Substitutions in a minibinder against a bacterial anticodon-binding domain-containing protein

The starting design was a 66-residue minibinder that laid two helices against a bacterial anticodon-binding domain-containing protein. Every structure and every judgment of binding here was computed, not measured.

The target sequence: MHRVIYGAIERFLGIYLENTAGVLPLWLSPVQAIILPISDKHGKYAHGICDKLNYAGIRVEIDDRSESVGRKIRDAELQKIPYMLIVGNKEIEAEKVAVRKYGEGDLGQLELEKIINNIREEK

The starting binder: SIRNMIKSIIRLTIRLIKRLTKEYIYYVRKFKKDKKNLDYFRKIIQLINHLEYLYNVKYFLKKQLQ

In silico complex, binder last:
């Protein structure tokens, strides 16, 4: 449903706002964050993170395909999704997420509430 | 022209708002009849978040015409 429907809107906005290096501001991004579980066994934690972001008013998707996390990261970067939240064993144990930001790279392991606040304050 | 493209995207955005509003009403009705079904509740919140996005797009683009 989501990517095809918004494609024309996203493409136009990207062209129209080209002086921002082609990256949409968060409030104009149709998907603000994507959850990337490293493997199938991280799915329960990943869906819990997805619910928390959704309930906080964040437009979030999850890539729970049986693909490598490297492939999931690349696919998310090709879609120019602003925040990639990677979850594996270390993240579950720490009750955190590993964060990559489009254009900035690896931001390390962060608490989910900090990411929620960052997204809410970023324009 | 750029103005014609903006108008076209506004029309698309309005069509999407109408579609998601119908889905919102449907899932609200379903949730009222089965309040233990968290899948309906999750869908309702997702729809609210995406409706907000579409109204933001509509507002932004209408400002660009003025």
């Amino acid at each position: 449903m989501h990517r095809v429907i918004y494609g024309a809107i996203e493409r136009f906005l990207g062209i129209y706002l080209e002086n921002t290096a082609g990256v949409l501001p968060l409030w104009l991004s149709p998907v603000q964050a994507i959850i990337l579980p490293i493997s199938d066994k991280h799915g329960k934690y990943a869906h819990g993170i997805c619910d928390k972001l959704n309930y906080a008013g964040i437009r979030v998707e999850i890539d729970d395909r049986s693909e490598s996390v490297g492939r999931k990261i690349r696919d998310a970067e090709l879609q120019k999704i602003p925040y990639m939240l990677i979850v594996g064993n270390k993240e579950i144990e720490a009750e955190k997420v590993a964060v990559r930001k489009y254009g900035e790279g690896d931001l390390g392991q962060l608490e989910l509430e900090k990411i929620i606040n960052n997204i809410r304050e970023e324009k | 022209s750029i103005r014609n493209m903006i108008k076209s995207i506004i029309r698309l955005t309005i069509r999407l708002i109408k579609r998601l509003t119908k889905e919102y009403i449907y899932y609200v009705r379903k949730f009222k009849k089965d309040k233990k079904n968290l899948d309906y509740f999750r869908k309702i919140i997702q729809l609210i978040n995406h409706l907000e996005y579409l109204y933001n797009v509509k507002y932004f683009l209408k400002k660009q015409l003025q």

The binder's first helix rested nonpolar side chains on the target's Ile5, Tyr6, Ile9, Phe12 and Tyr16. Its second helix ran from the target's Asp51, Asn54 and Tyr55, across the loop holding Pro30, to Trp27 and Tyr16. Each round altered the running best, initially this design.

We began with I9Q and F41A, and the predicted classification was strongly affinity-reducing. The binder's Ile9 had packed against the target's Ile9 and Phe12, and its Phe41 against the target's Tyr55. The variant had no reliable pose. A polar amide on a greasy patch and a missing ring were both plausible causes.

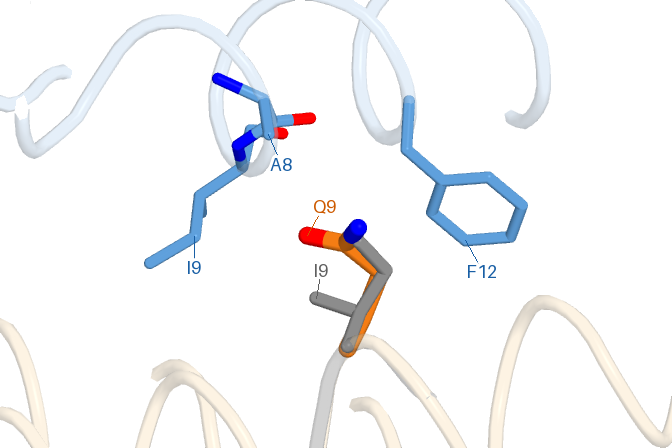
I9Q laid onto the earlier pose near Ala8, Ile9 and Phe12, with the old side chain gray, the new one orange and target residues blue. Dashes in these pictures mark polar contacts in a single prediction; the text counts only contacts that most of the models share.

Set against the running best, the variant with L16D and N56G was predicted to bind less well. The binder's Leu16 had covered the target's Ile5 and Tyr6, whereas aspartate only grazed Tyr6 and Ile9. Glycine gave up Asn56's packing on the target's Trp27, and the binder's Val57 lost the target's Ile9. Either a charge beside nonpolar groups or a helix-loosening glycine could have been responsible.

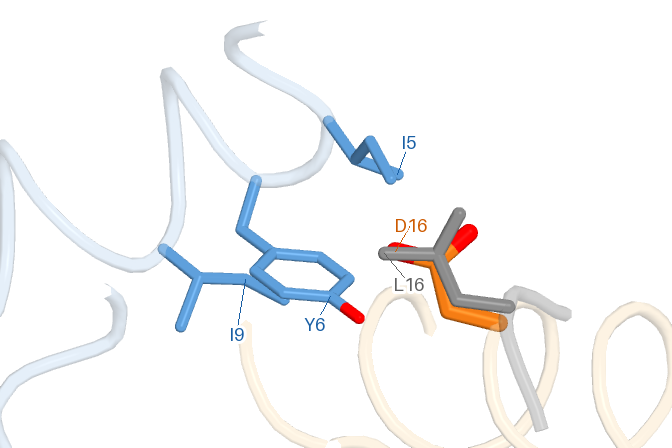
L16D beside the target's Ile5, Tyr6 and Ile9.

L12A with Y53V left a much weaker binder in the prediction. Its Leu12 had leaned on the target's Ile9. Its Tyr53 had nestled among the target's Tyr6, Leu28, Ser29, Pro30 and Arg59, hydrogen bonding to the Leu28 backbone. Both replacements were smaller and presumably left gaps, but the model could not place the variant with confidence.

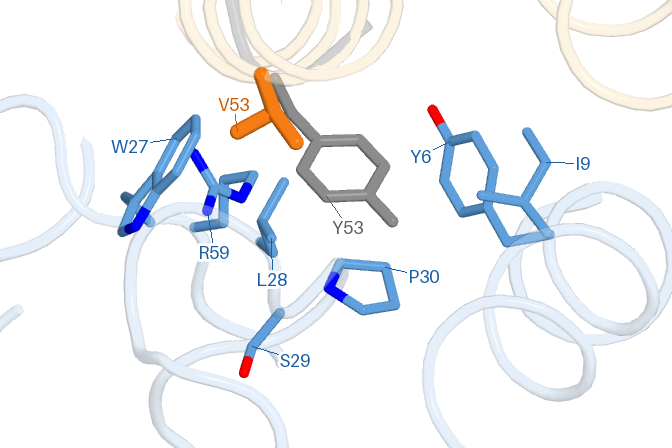
Y53V laid onto the earlier pose, among the target's Tyr6, Leu28, Pro30 and Arg59.

Next came I48R, computed to be affinity-enhancing. The binder's Ile48 had made no lasting contact, and arginine merely brushed the target's Tyr55, too little to explain the gain. A polar tip may have suited this peripheral spot better than a hydrocarbon. This variant became the running best.

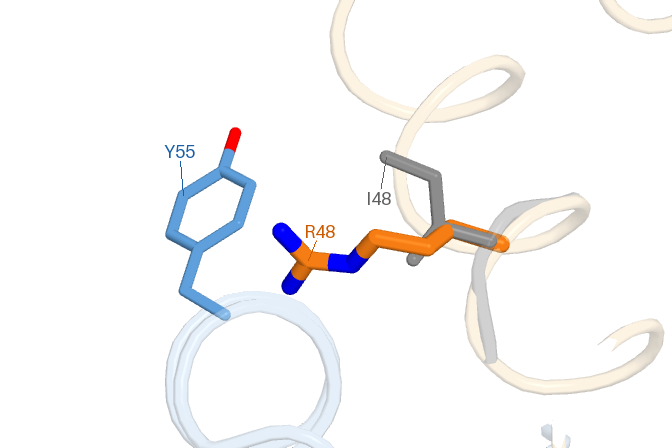
I48R near the target's Tyr55.

When N49E was compared with that design, its predicted binding was far inferior. The binder's Asn49 had hydrogen bonded to the target's Asn54 side chain and the backbones of Asn54 and Ile58, while lying against Gly57. With glutamate, no dependable pose emerged. An amide can donate hydrogen bonds to backbone carbonyls, and the longer, charged carboxylate cannot, which probably mattered here.

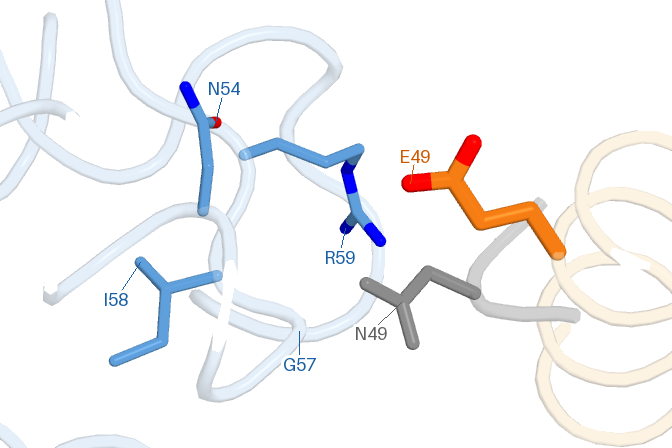
N49E with the target's Asn54, Gly57, Ile58 and Arg59.

Y53K was expected to make the binder far weaker. Its Tyr53 had filled the site lined by the target's Tyr6, Leu28, Pro30 and Arg59, and the lysine variant found no convincing placement. Lysine offered no flat ring, and its charge may also have been unwelcome near Arg59.

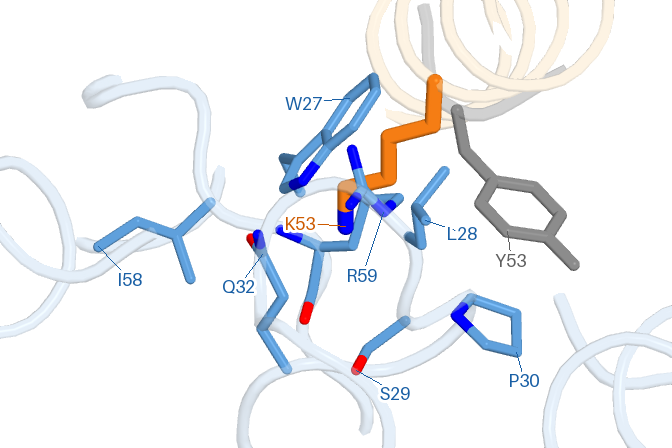
Y53K laid onto the earlier pose, beside the target's Leu28, Ser29, Pro30 and Arg59.

R48M was classed by the prediction as affinity-reducing. The light touch of the binder's Arg48 on the target's Tyr55 disappeared. Methionine is long and flexible like arginine, so length alone seemed insufficient; like the original isoleucine, it lacked a polar end.

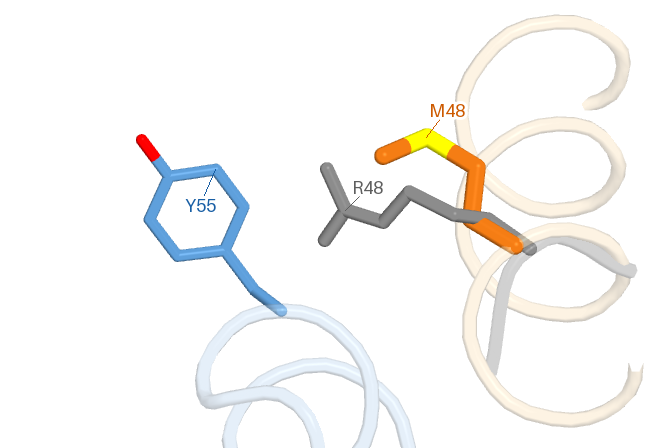
R48M near the target's Tyr55.

The variant carrying Q46R and Y53W was modelled as binding better than the running best. The binder's Gln46 had only skimmed the target's Met1 and Asn54, whereas arginine formed a salt bridge with Glu61 and a hydrogen bond to the Val60 backbone. Tryptophan kept the tyrosine's packing partners, hydrogen bonded to the target's Leu28 backbone, and extended to its Ile9, although the binder's Leu54 lost the target's Tyr6. The charge pair and the broader ring could each have helped, and neither was tried alone. Both were carried forward with Arg48.

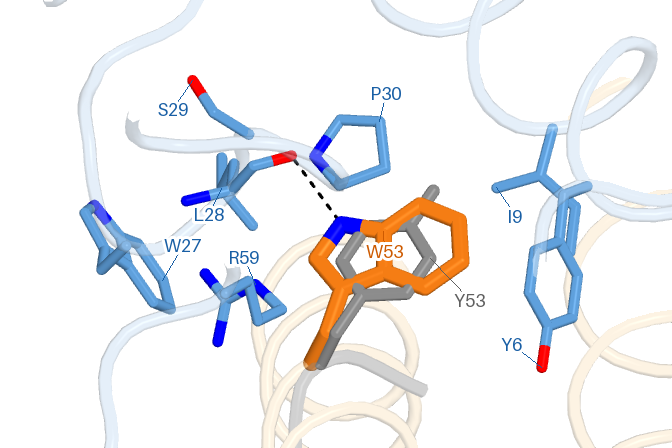
Y53W among the target's Tyr6, Ile9, Leu28, Pro30 and Arg59.

K43H left an about equally good binder, by prediction. Its Lys43 had scarcely reached the target's Met1, and histidine made no regular contact. Nearby, the binder's Arg42 traded packing on the target's Tyr55 for a backbone hydrogen bond with Asn54. Little seemed to depend on the lysine, and the running best stood.

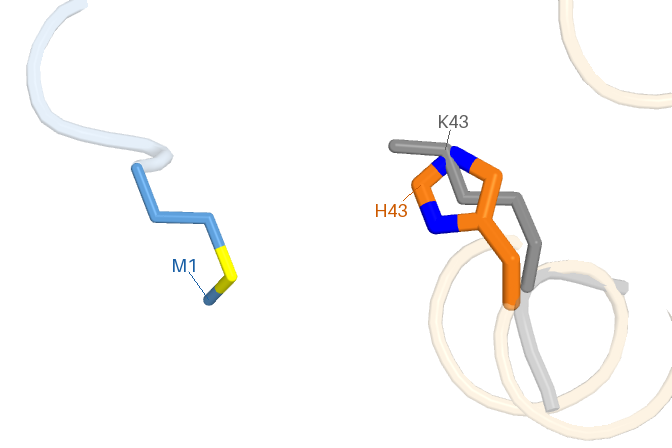
K43H near the target's Met1.

For R19L with L20I, the computed verdict was affinity-neutral. Neither binder position had held a contact before. Leu19 now packed on the target's His2, as did the binder's Leu16, and Ile20 grazed it, while the binder's Leu12 lost the target's Ile9. The gains and the loss may have cancelled, and the pair was not kept.

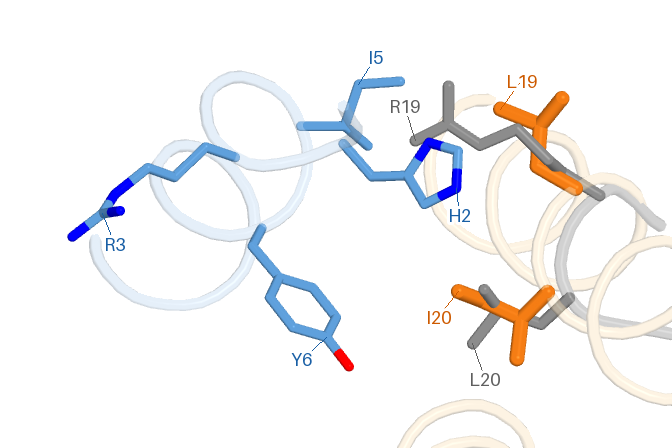
R19L and L20I near the target's His2, Arg3, Ile5 and Tyr6.

L20A was indistinguishable from the running best in predicted binding, and was also set aside. Neither leucine nor alanine engaged the target, so trimming the side chain apparently cost little, even though the binder's His50 stopped packing on the target's Tyr6.

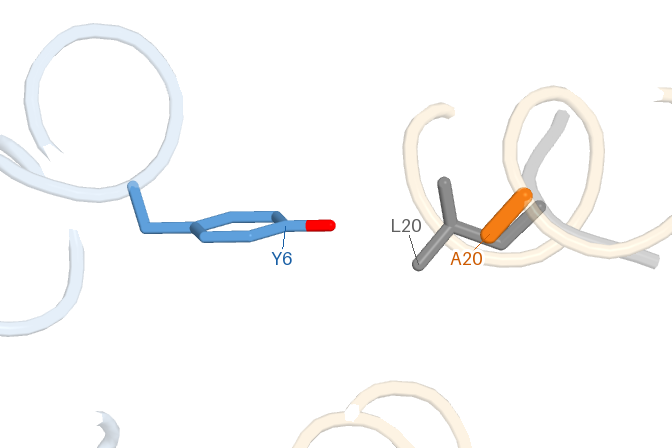
L20A with the target's Tyr6.

L20T left the binder's expected strength about the same, with no change of running best. Threonine also stayed clear of the target, and the binder's Leu16 lost the target's Ile5. Position 20 thus appeared to lie outside the working interface, accepting small, branched or polar residues.

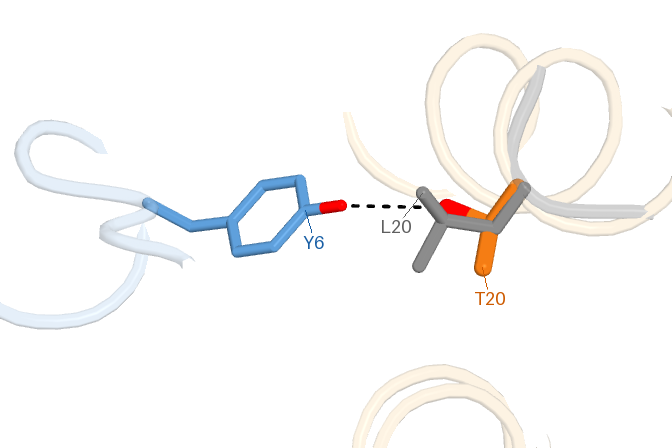
L20T with the target's Tyr6.

L47V with R48Y fell into the affinity-neutral class of predictions and was not adopted. The binder's Leu47 had brushed the target's Met1, and its Arg48 the target's Asn54, Tyr55 and Gly57. Neither replacement held a contact, and the binder's Asn49 lost its bond to the target's Ile58 backbone. So a positive charge at 48 did not seem essential. Tyrosine's hydroxyl might have served as the polar tip, though the accompanying valine blurred the comparison.

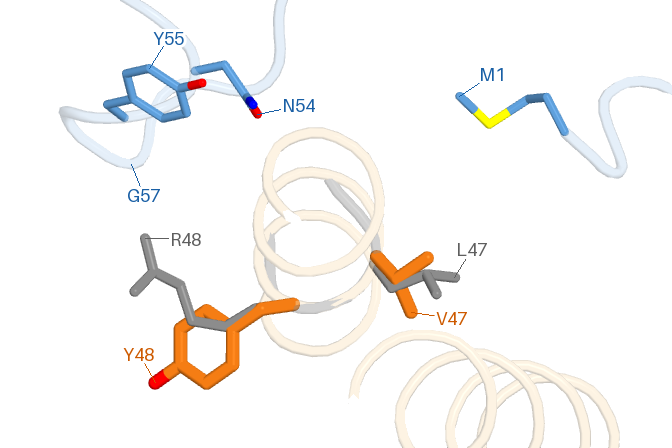
R48Y and L47V near the target's Met1, Asn54, Tyr55 and Gly57.

Measured only in the model against the running best, H50E with Q64F gave inferior predicted binding. The binder's His50 had packed on the target's Met1 and Tyr6; glutamate kept Tyr6 and hydrogen bonded to it, but lost Met1. Phenylalanine still touched the target's Tyr16 but could not make Gln64's hydrogen bond. The binder's Ile6 and Phe60 also came away from Tyr16, and its Trp53 from the target's Ser29. Looser packing around Tyr16 was a likely cost, though the two substitutions could not be separated.

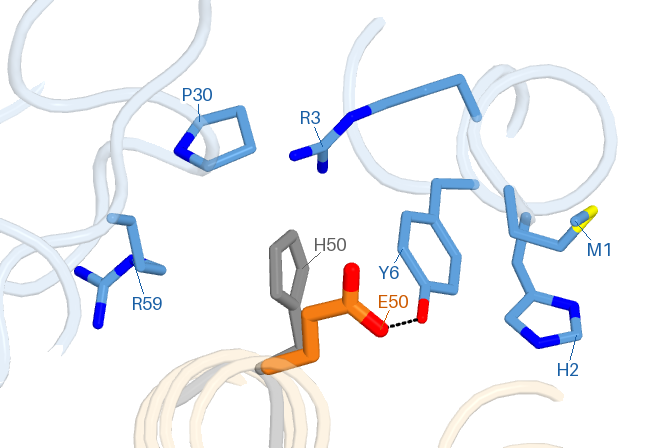
H50E near the target's Met1, Tyr6, Pro30 and Arg59.

R48H with N49Y made for a much weaker binder in the calculations. Histidine lost Arg48's glancing contacts. Tyrosine packed on the target's Asn54 and Arg59 and hydrogen bonded to Glu61 and the Val60 backbone, but gave up Asn49's bonds to Asn54 and Ile58. The binder's Arg42 and Trp53 lost the target's Tyr55 and Ser29, respectively. Together with N49E, this suggested that the short amide's fit was hard to replace, although histidine may have shared the blame.

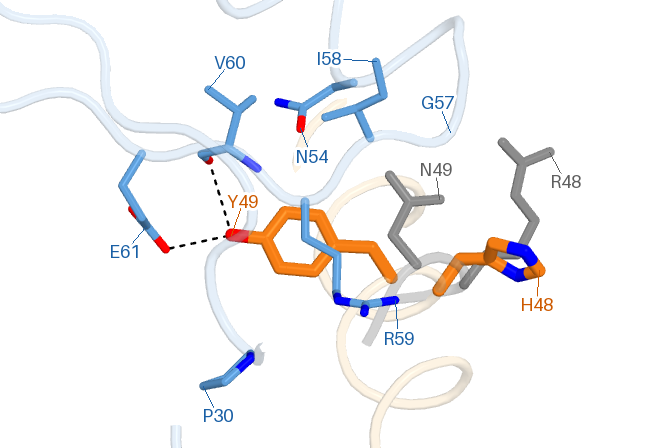
N49Y and R48H beside the target's Asn54, Gly57, Arg59, Val60 and Glu61.

W53Q was predicted to be strongly affinity-reducing. Glutamine preserved the hydrogen bond to the target's Leu28 backbone and the packing along that loop, but lost the target's Tyr6 and Ile9. The binder's Glu52 also lost its salt bridge with the target's Arg59. The hydrogen bond was evidently not enough, and the site seemed to need a broad aromatic ring.

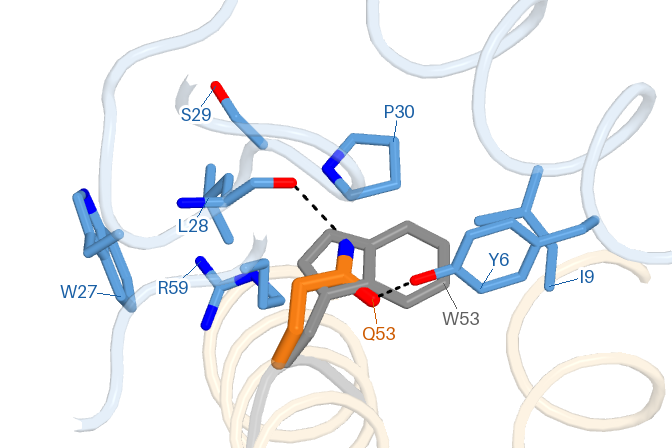
W53Q among the target's Tyr6, Ile9, Leu28, Pro30 and Arg59.

The best design overall therefore carried Q46R, I48R and Y53W. It had a confidently modelled interface and was predicted to bind far better than the start.

Its sequence: SIRNMIKSIIRLTIRLIKRLTKEYIYYVRKFKKDKKNLDYFRKIIRLRNHLEWLYNVKYFLKKQLQ

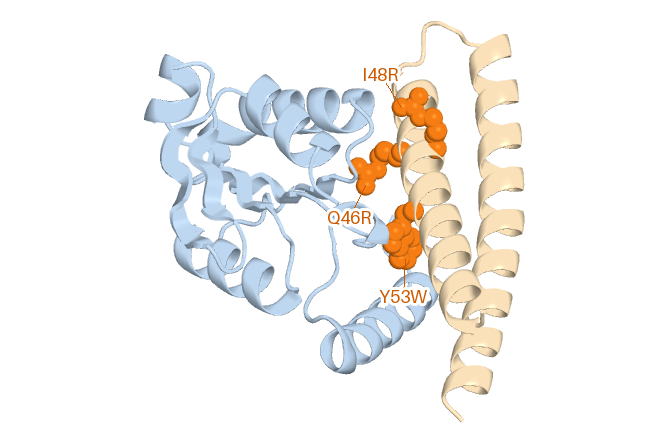
The final complex, target pale blue and binder pale orange, with side chains that differ from the start as orange spheres.

What, then, did this target want? Most clearly, the predictions favored a large aromatic at binder position 53, spanning the target's Tyr6 and its Leu28 to Pro30 stretch, and asparagine at 49, bonding to the target's Asn54 and Ile58. The best model had nonpolar residues at binder positions 2, 5, 6, 9, 12, 16, 57 and 60 over the target's hydrophobic face, and Phe41 and Ile45 on the target's Tyr55, though none was tested singly. Around these, the binder's Arg42, Arg46 and Glu52 paired with the target's Asp51, Glu61 and Arg59, and its Gln64 hydrogen bonded to the target's Tyr16.

The predictions leaned toward a polar-tipped residue at binder position 48 and were tolerant at 20 and 43. They argued against losing the ring at 53, replacing the amide at 49 with something longer, placing isoleucine or methionine at 48, and, on the evidence of paired substitutions, shrinking or adding polarity to the residues that covered the hydrophobic face.